# Editing an antibody Fv against a TusA family sulfurtransferase

The target was a sulfurtransferase TusA family protein from Acetobacteraceae.

Target sequence: MLKSMSDQPDQQLDIRSETCPMTFVRTRLKLDRMAKGELLEVLYAGEEPARNLPKTATEQGHAVILHEEGRLIIRKG

Starting Fv: VH: QVQLQQSGPRLVRPSQTLSLTCAISGDSVNKYLTVWSWIRQSPSRGLEWLGRTVYSSRWTNDYAVSVKSRITVNPDTSRNQFTLQLNSVTPEDTALYYCARVSVSRRRDYFDYWGQGTLVTVSS VL: QSALTQPASVSGSPGQSITISCTGTSSDVGILDTLTWYQQHPDKAPKVLLYYVDERASGVSSRFSGSKSGNTASLTISGLQAEDQADYHCSSLLENIRFVFGGGTKLTVL

The predicted pose of the binder on its target:
């Protein structure tokens, strides 16, 4: 279902308590279930997810809309 | 209906700070992933994106490399507006300045509402 | 130089079809994915025509169409009319919510 323009992301994922590989696994599983064009906000901790989540999302055909310290917004491709 | 109303001085002396305001009606400056940008237009450079402020879970700003050292864009939720400050201006900053909105959502990543434009002249 | 390159000018006669190009640099893979076209008449702010390469904005005539091939996006105006005389700009959304504009193309209707 397409959401109207709202003041919240379509989906949120908090993986600040996770470590590799669960940071990647949970992010991928979430994106796999999303409709094309939906926005996912990911909250994470640590340098490994900061480096690898944007990279893997891009490799999987998604768009990184915003990447800030501890926060990543991805549009499902 | 969203409307963007610009205000600010039209003549600024070299080395001073150019300050413009964009007042928003029909929308909220802190609406999720709604991008509030400043864009300028001159014959020599065409349309030039200068910078933006955006709220998602916090406010973040980003700016064009060409002006990054001199520019600040600030939201003001209490007045439902956002501002441009461009420091240390030179005659090369003479341009028509626009504020504009992008709603970063499903497949609508373009400037859909623009202010009326403010021609700013930087001259002695 | 912009990461999006447009011809400075294009001309055509009423009733003809014309095409305006917008070419991305090879270092900006995917830059055309969010390609947007704006029309700007004198003394007015730009107005969106097409977004996501080929999707028409509300109220935009089907005479305006878009495409891309390789590293070039194209705006095609069929059945050219006097009121199409305007400036045309391409633009893209980049990572971290940054934007780039092409240099603009002046369309003259002869």
């Amino acid at each position: 279902m397409l959401k109207s323009m709202s003041d919240q992301p379509d989906q949120q994922l908090d993986i600040r308590s996770e470590t590799c590989p669960m940071t990647f696994v949970r992010t991928r599983l979430k994106l796999d279930r999303m409709a094309k064009g939906e926005l996912l906000e990911v909250l994470y901790a640590g340098e490994e997810p900061a480096r690898n989540l944007p990279k893997t999302a891009t490799e999987q055909g998604h768009a990184v809309i915003l990447h800030e310290e501890g926060r990543l917004i991805i549009r499902k491709g | 209906q969203v409307q963007l109303q610009q205000s600010g001085p039209r003549l600024v002396r070299p080395s001073q700070t150019l300050s413009l305001t964009c007042a928003i009606s029909g929308d909220s400056v802190n609406k999720y992933l709604t991008v509030w940008s400043w864009i300028r237009q001159s014959p020599s450079r065409g349309l030039e994106w200068l910078g933006r402020t955006v709220y998602s879970s916090r406010w973040t700003n980003d700016y064009a490399v060409s002006v990054k050292s001199r520019i600040t864009v600030n939201p003001d939720t209490s007045r439902n507006q956002f501002t441009l400050q461009l420091n240390s201006v030179t005659p090369e900053d003479t341009a028509l300045y626009y504020c504009a909105r992008v709603s970063v959502s499903r497949r609508r990543d373009y400037f859909d509402y623009w202010g009326q434009g403010t021609l700013v002249t930087v001259s002695s | 130089q912009s990461a999006l390159t447009q011809p400075a000018s294009v001309s055509g006669s009423p009733g003809q079809s014309i095409t305006i190009s917008c070419t991305g640099t090879s270092s900006d893979v995917g830059i055309l994915d969010t390609l947007t076209w704006y029309q700007q008449h004198p003394d007015k702010a730009p107005k969106v025509l097409l977004y996501y390469v080929d999707e028409r904005a509300s109220g935009v005539s089907s005479r305006f169409s878009g495409s891309k091939s390789g590293n070039t996006a194209s705006l095609t105006i069929s059945g050219l009319q006097a009121e199409d005389q305007a400036d045309y700009h391409c633009s893209s959304l980049l990572e971290n919510i940054r934007f780039v504009f092409g240099g603009g193309t002046k369309l003259t209707v002869l």

All structures and effects on binding here were computed from a model's assessment of the interface, not measured.

## Heavy-chain CDR1 and CDR2

The first candidate changed H:Tyr32 to Phe (H: and L: mark the binder's heavy and light chains, target residues have no prefix, and each chain is numbered sequentially). This CDR-H1 tyrosine lay against Asp7, Gln8 and Pro9, in a loop near the target's N terminus. Under this edit, the predicted interface became far weaker, and the starting design remained the running best. The model could not place the variant reliably, so its contacts could not explain why losing a hydroxyl cost so much in this background.

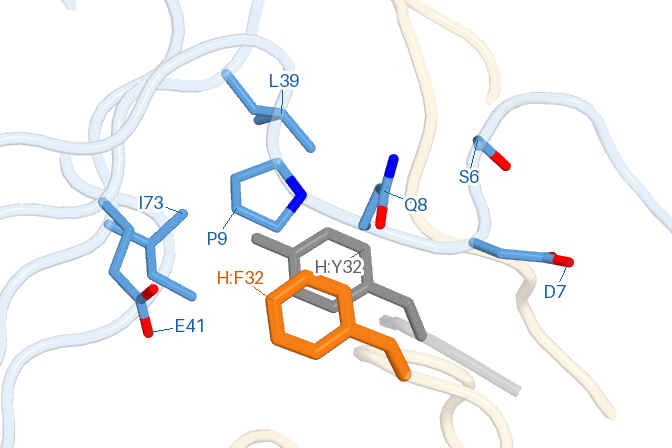
H:Tyr32 to Phe near Asp7, Gln8 and Pro9, with the old side chain gray, the new one orange and target residues blue. Each close-up shows one of several predicted models, with close polar atoms joined by dashes; a bond that most other predictions lack is treated as absent in the text.

Next came H:Thr60 to Asn in CDR-H2, where the threonine rested against Glu68 on a target strand. I'd call this one a predicted winner for binding, and it became the running best. The asparagine hydrogen-bonded to Glu68 and also touched Leu66. Its amide reaches farther than a threonine hydroxyl, which probably put a donor within range of the carboxylate.

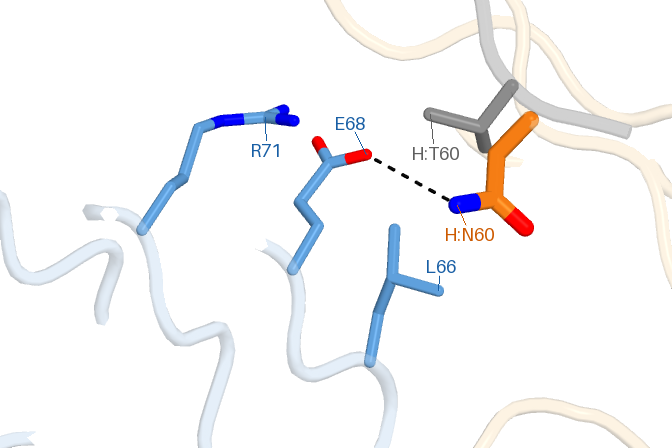
H:Thr60 to Asn, with Leu66, Glu68 and Arg71.

## CDR-H3 and the surrounding loops

The third candidate combined H:Ser103 to Asp and H:Ser105 to Tyr in CDR-H3 with L:Ala57 to Pro in CDR-L2. Of the old residues, only H:Ser105 had a steady partner, Met5. The set appeared to improve modelled binding, and all three edits were carried forward.

The new tyrosine lay against Leu39, while H:Asp103 and L:Pro57 made no lasting target contact. Elsewhere, H:Leu33 reached Leu39, H:Arg58 leaned on Arg71, and H:Val104 gained a backbone hydrogen bond with Arg75. H:Arg107 no longer sat near the like-charged Lys36, though hydrogen bonds were lost from H:Arg58 to the Glu69 backbone and from L:Tyr52 to Arg75. Covering hydrophobic Leu39 with a ring was a plausible benefit, but no single edit could be given the credit.

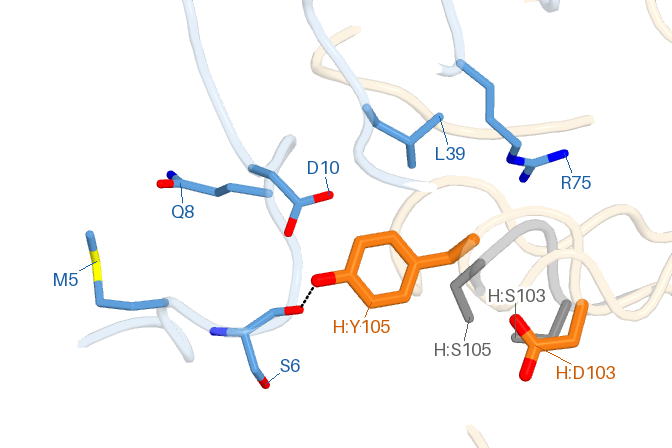
H:Ser105 to Tyr and H:Ser103 to Asp, with target residues including Met5, Leu39 and Arg75.

The fourth made three edits: H:Leu33 to Ile, H:Ser57 to Gln and H:Asn60 to Lys. The leucine had contacted Leu39 and Ile73, the serine had grazed Glu41 and Arg71, and the asparagine had engaged Leu66 and Glu68. Against the running best, the computed outcome was a heavy loss. No dependable pose emerged. Altered branching at the hydrophobic patch or crowding by the longer CDR-H2 side chains might have been responsible.

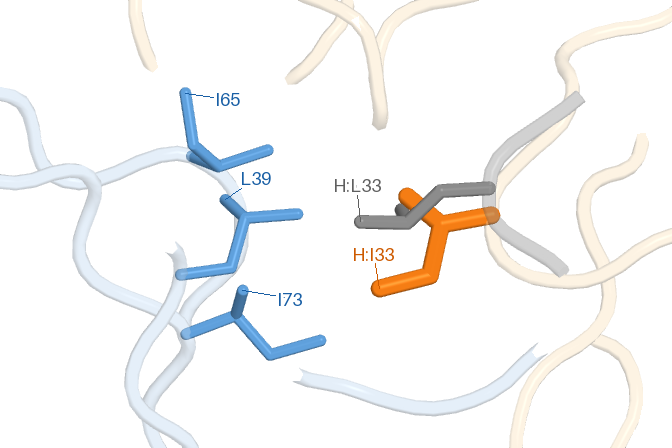
H:Leu33 to Ile, overlaid on the earlier design's pose, with Leu39, Ile65 and Ile73.

H:Arg58 to Lys altered a CDR-H2 residue that formed a salt bridge with Glu68 while lying against the like-charged Arg71. This variant was predicted to bind about as tightly as the running best, and it was not kept. Lysine preserved the bridge and stayed near Arg71 without resting on it, while H:Arg107 came close to Arg75. Either cation seemed able to serve Glu68.

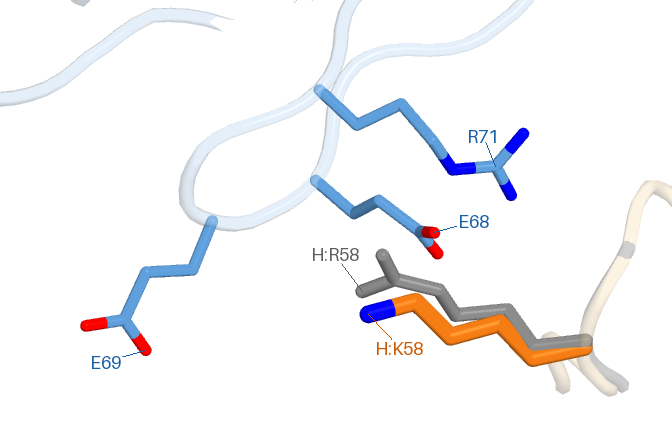
H:Arg58 to Lys, with Glu68, Glu69 and Arg71.

The sixth candidate joined H:Arg58 to Lys with H:Val104 to Leu and H:Tyr105 to Leu. These positions had supplied the Glu68 bridge, the backbone hydrogen bond with Arg75 and the cover over Leu39, respectively. Under these edits, the modelled interface became much weaker, with no trustworthy placement of the Fv. Since the lysine had been tolerated alone, suspicion fell on the CDR-H3 pair, through added bulk at H:104, loss of the ring at H:105, or both.

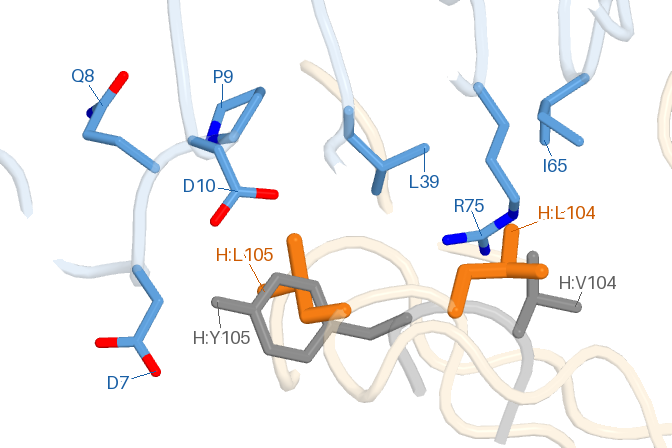
H:Tyr105 to Leu and H:Val104 to Leu, with target residues including Leu39, Ile65 and Arg75.

H:Tyr32 to Phe then came up again in the updated background, where the tyrosine still lay along Asp7, Gln8 and Pro9. This time I'd call it neutral for predicted binding, and the tyrosine stayed. Phenylalanine kept the same partners, although H:Leu33 slipped off Leu39 and H:Arg58 off Arg71. The ring alone apparently sufficed here. Perhaps the intervening edits had steadied the interface enough to absorb a change that the starting design could not.

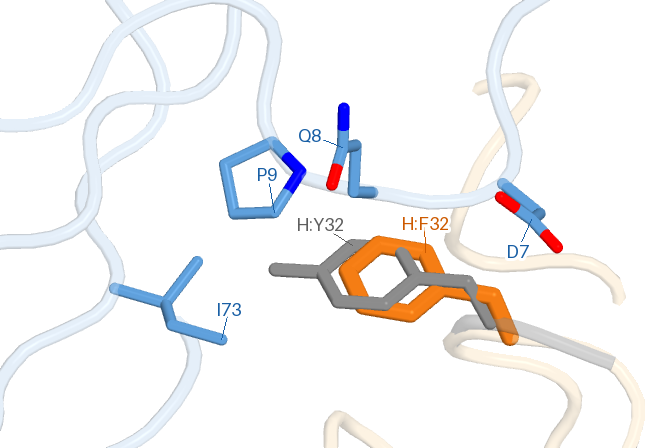
H:Tyr32 to Phe, with Asp7, Gln8, Pro9 and Ile73.

The eighth candidate carried H:Asn60 to Ile, H:Val104 to Asn and H:Tyr105 to Val. The first position had met Leu66 and Glu68, the second Arg75 and the third Leu39. The predicted result, relative to the running best, was a large loss, and the pose was too uncertain to interpret. Isoleucine has no side-chain donor for Glu68, asparagine makes a nonpolar position polar, and valine has much less reach than tyrosine. Any of these could have contributed.

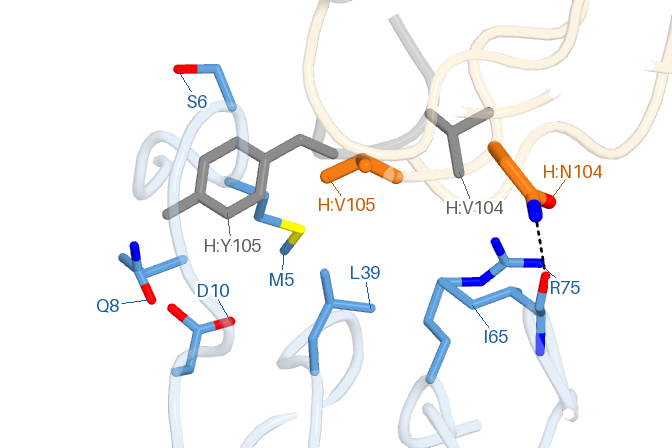
H:Tyr105 to Val and H:Val104 to Asn, with target residues including Leu39, Ile65 and Arg75.

H:Tyr105 to Phe removed only the hydroxyl from the ring over Leu39. The variant was expected to bind about as tightly as the running best, which kept its tyrosine. Phenylalanine held on to Leu39 and also touched Ser6, suggesting that this contact relied on the ring and had little need of the hydroxyl.

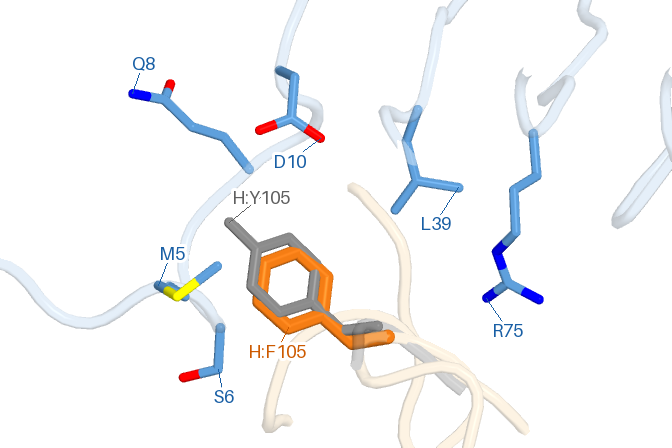
H:Tyr105 to Phe, with target residues including Ser6 and Leu39.

H:Ser56 to Glu replaced a CDR-H2 serine that held Arg71 through both backbone and side-chain hydrogen bonds. With this edit, the computed interface became far weaker, and the model settled on no convincing complex. An acid beside an arginine looks attractive on paper, but glutamate may have been too long for the serine's close geometry. It may also have been repelled by nearby Glu41 and Glu68.

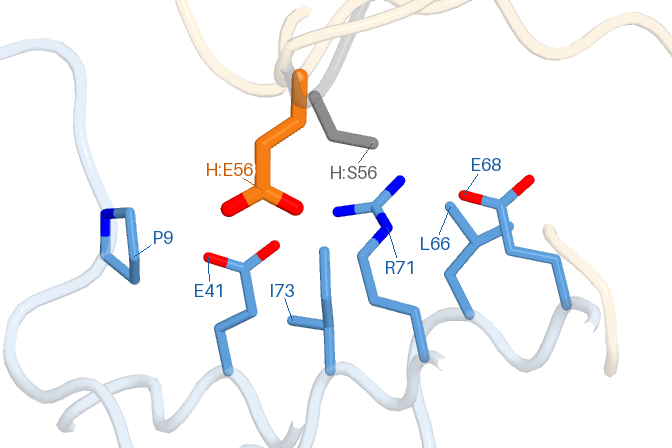
H:Ser56 to Glu, overlaid on the earlier design's pose, with target residues including Glu41, Glu68 and Arg71.

## CDR-L3 and the margins of the interface

L:Leu93 to Phe changed a CDR-L3 residue that had no steady contact with the target. I'd count it a winner for predicted binding, and it became the running best. The phenylalanine reached Ile65, L:Glu95 settled against Val64, and L:Tyr52 regained its hydrogen bond to Arg75. Meanwhile H:Arg107 drew near the like-charged Arg75, and H:Arg58 eased off Arg71. The larger ring probably filled a gap over hydrophobic Ile65 that leucine had left open.

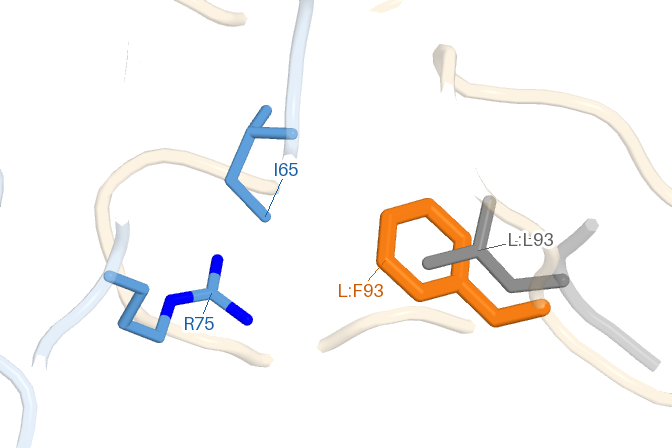
L:Leu93 to Phe, with Ile65 and Arg75.

The twelfth candidate combined H:Arg106 to Phe and H:Arg108 to Lys in CDR-H3 with L:Asn96 to Asp in CDR-L3. H:Arg106 had only brushed Lys3 and Met5, and H:Arg108 had no regular partner. L:Asn96 had paired backbone to backbone with Ile65 and hydrogen-bonded to the His67 backbone. The combination appeared to impair modelled binding severely.

The Fv adopted a different pose, with the aspartate just grazing Met22 and neither new heavy-chain residue engaged. Aspartate lacks asparagine's side-chain donor, which could have loosened the hold on the strand, though that edit was never isolated.

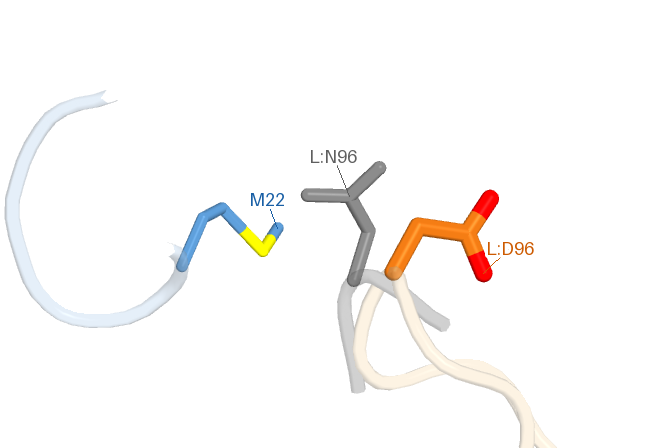
L:Asn96 to Asp, with Met22 and the old binder overlaid on the new pose.

H:Arg52 to Tyr altered a CDR-H2 residue in only glancing contact with Leu66. Compared with the running best, the predicted outcome was a large loss. The pose changed, and the tyrosine found no steady partner. So faint an original contact did not explain the result, although the arginine might have been supporting the shape of the binder's own loops.

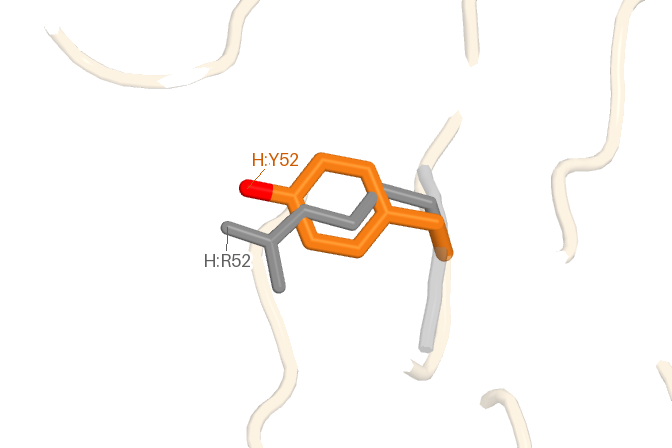
H:Arg52 to Tyr, with the old binder overlaid on the new pose and no target residue near enough to draw.

H:Arg108 to Tyr put a ring at a CDR-H3 position that had not been engaging the target. Under this edit, the predicted interface became neither stronger nor weaker, and the arginine was retained. H:Leu33 picked up a contact with Ile73, but the tyrosine itself remained unengaged, which probably explained the indifference.

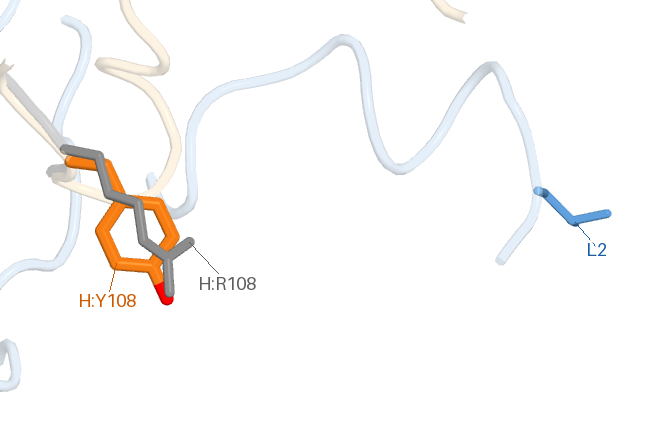
H:Arg108 to Tyr, with the target's Leu2.

Another candidate made the edits H:Asp109 to Glu, L:Glu95 to Asp and L:Ile97 to Phe. In CDR-H3, H:Asp109 had formed a salt bridge with Arg75. In CDR-L3, L:Glu95 had touched Val64, while L:Ile97 had nestled against Ile65 and Leu66 and paired with the Ile65 backbone. I'd call this set a loser for predicted binding, by a wide margin. It gave no reliable pose, so the cause stayed open. The charges were conserved, pointing tentatively to side-chain length and shape.

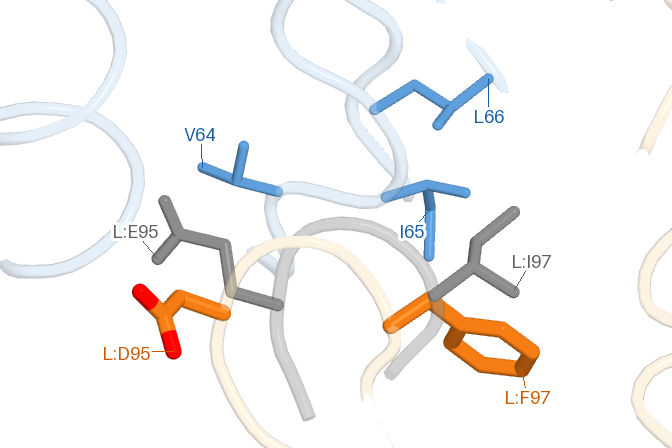
L:Ile97 to Phe and L:Glu95 to Asp, overlaid on the earlier design's pose, with Val64, Ile65 and Leu66.

H:Lys31 to Met replaced a CDR-H1 lysine that rested on Met5. The edit appeared to have essentially no effect on computed binding and was not carried forward. Methionine touched Lys3 and Ser4 instead, seemingly trading one contact on the N-terminal loop for others of similar worth.

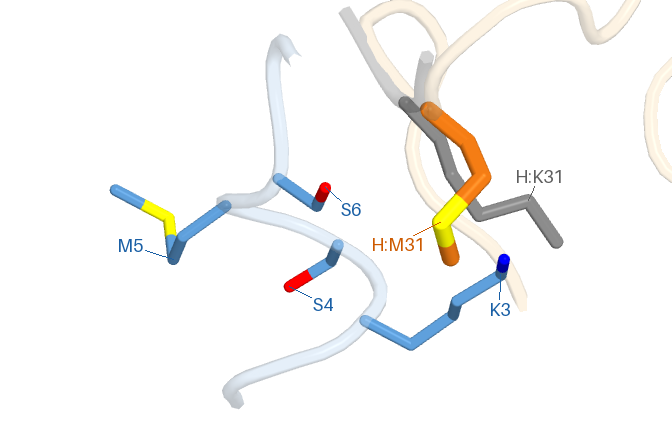
H:Lys31 to Met, with Lys3, Ser4, Met5 and Ser6.

## The interface as a whole

The best design overall was the eleventh candidate, carrying H:Thr60 to Asn, H:Ser103 to Asp, H:Ser105 to Tyr, L:Ala57 to Pro and L:Leu93 to Phe. Its interface was modelled confidently, and its predicted binding was far better than the start's.

Final Fv: VH: QVQLQQSGPRLVRPSQTLSLTCAISGDSVNKYLTVWSWIRQSPSRGLEWLGRTVYSSRWNNDYAVSVKSRITVNPDTSRNQFTLQLNSVTPEDTALYYCARVDVYRRRDYFDYWGQGTLVTVSS VL: QSALTQPASVSGSPGQSITISCTGTSSDVGILDTLTWYQQHPDKAPKVLLYYVDERPSGVSSRFSGSKSGNTASLTISGLQAEDQADYHCSSFLENIRFVFGGGTKLTVL

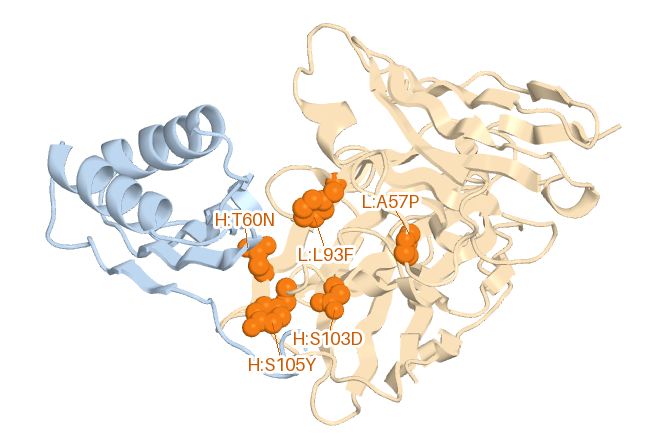
The whole final complex, with the target pale blue, the binder pale orange and side chains that differ from the start as orange spheres.

The predictions favored nonpolar cover for the target's hydrophobic strand residues: L:Phe93 and H:Val104 on Ile65, L:Ile97 on Ile65 and Leu66, and H:Leu33 with an aromatic ring at H:105 on Leu39. Another ring at H:32 lay along Asp7 to Pro9, with tyrosine the safer choice across backgrounds.

Around that patch, they favored closely fitted polar partners. Glu68 was served by asparagine at H:60 and either arginine or lysine at H:58, and Arg71 by the small serines at H:56 and H:57. Arg75 was held by H:Asp109, L:Tyr52 and a backbone hydrogen bond involving H:Val104, while L:Asn96 and L:Ile97 paired with the Ile65 backbone.

The models tolerated methionine at H:31 and tyrosine at H:108, but argued against glutamate at H:56 and tyrosine at H:52. They also disfavored the combinations that reshaped H:33 with CDR-H2, replaced H:Val104 along with the H:105 ring, or altered the strand-pairing residues of CDR-L3, although the blame within each set remained unresolved.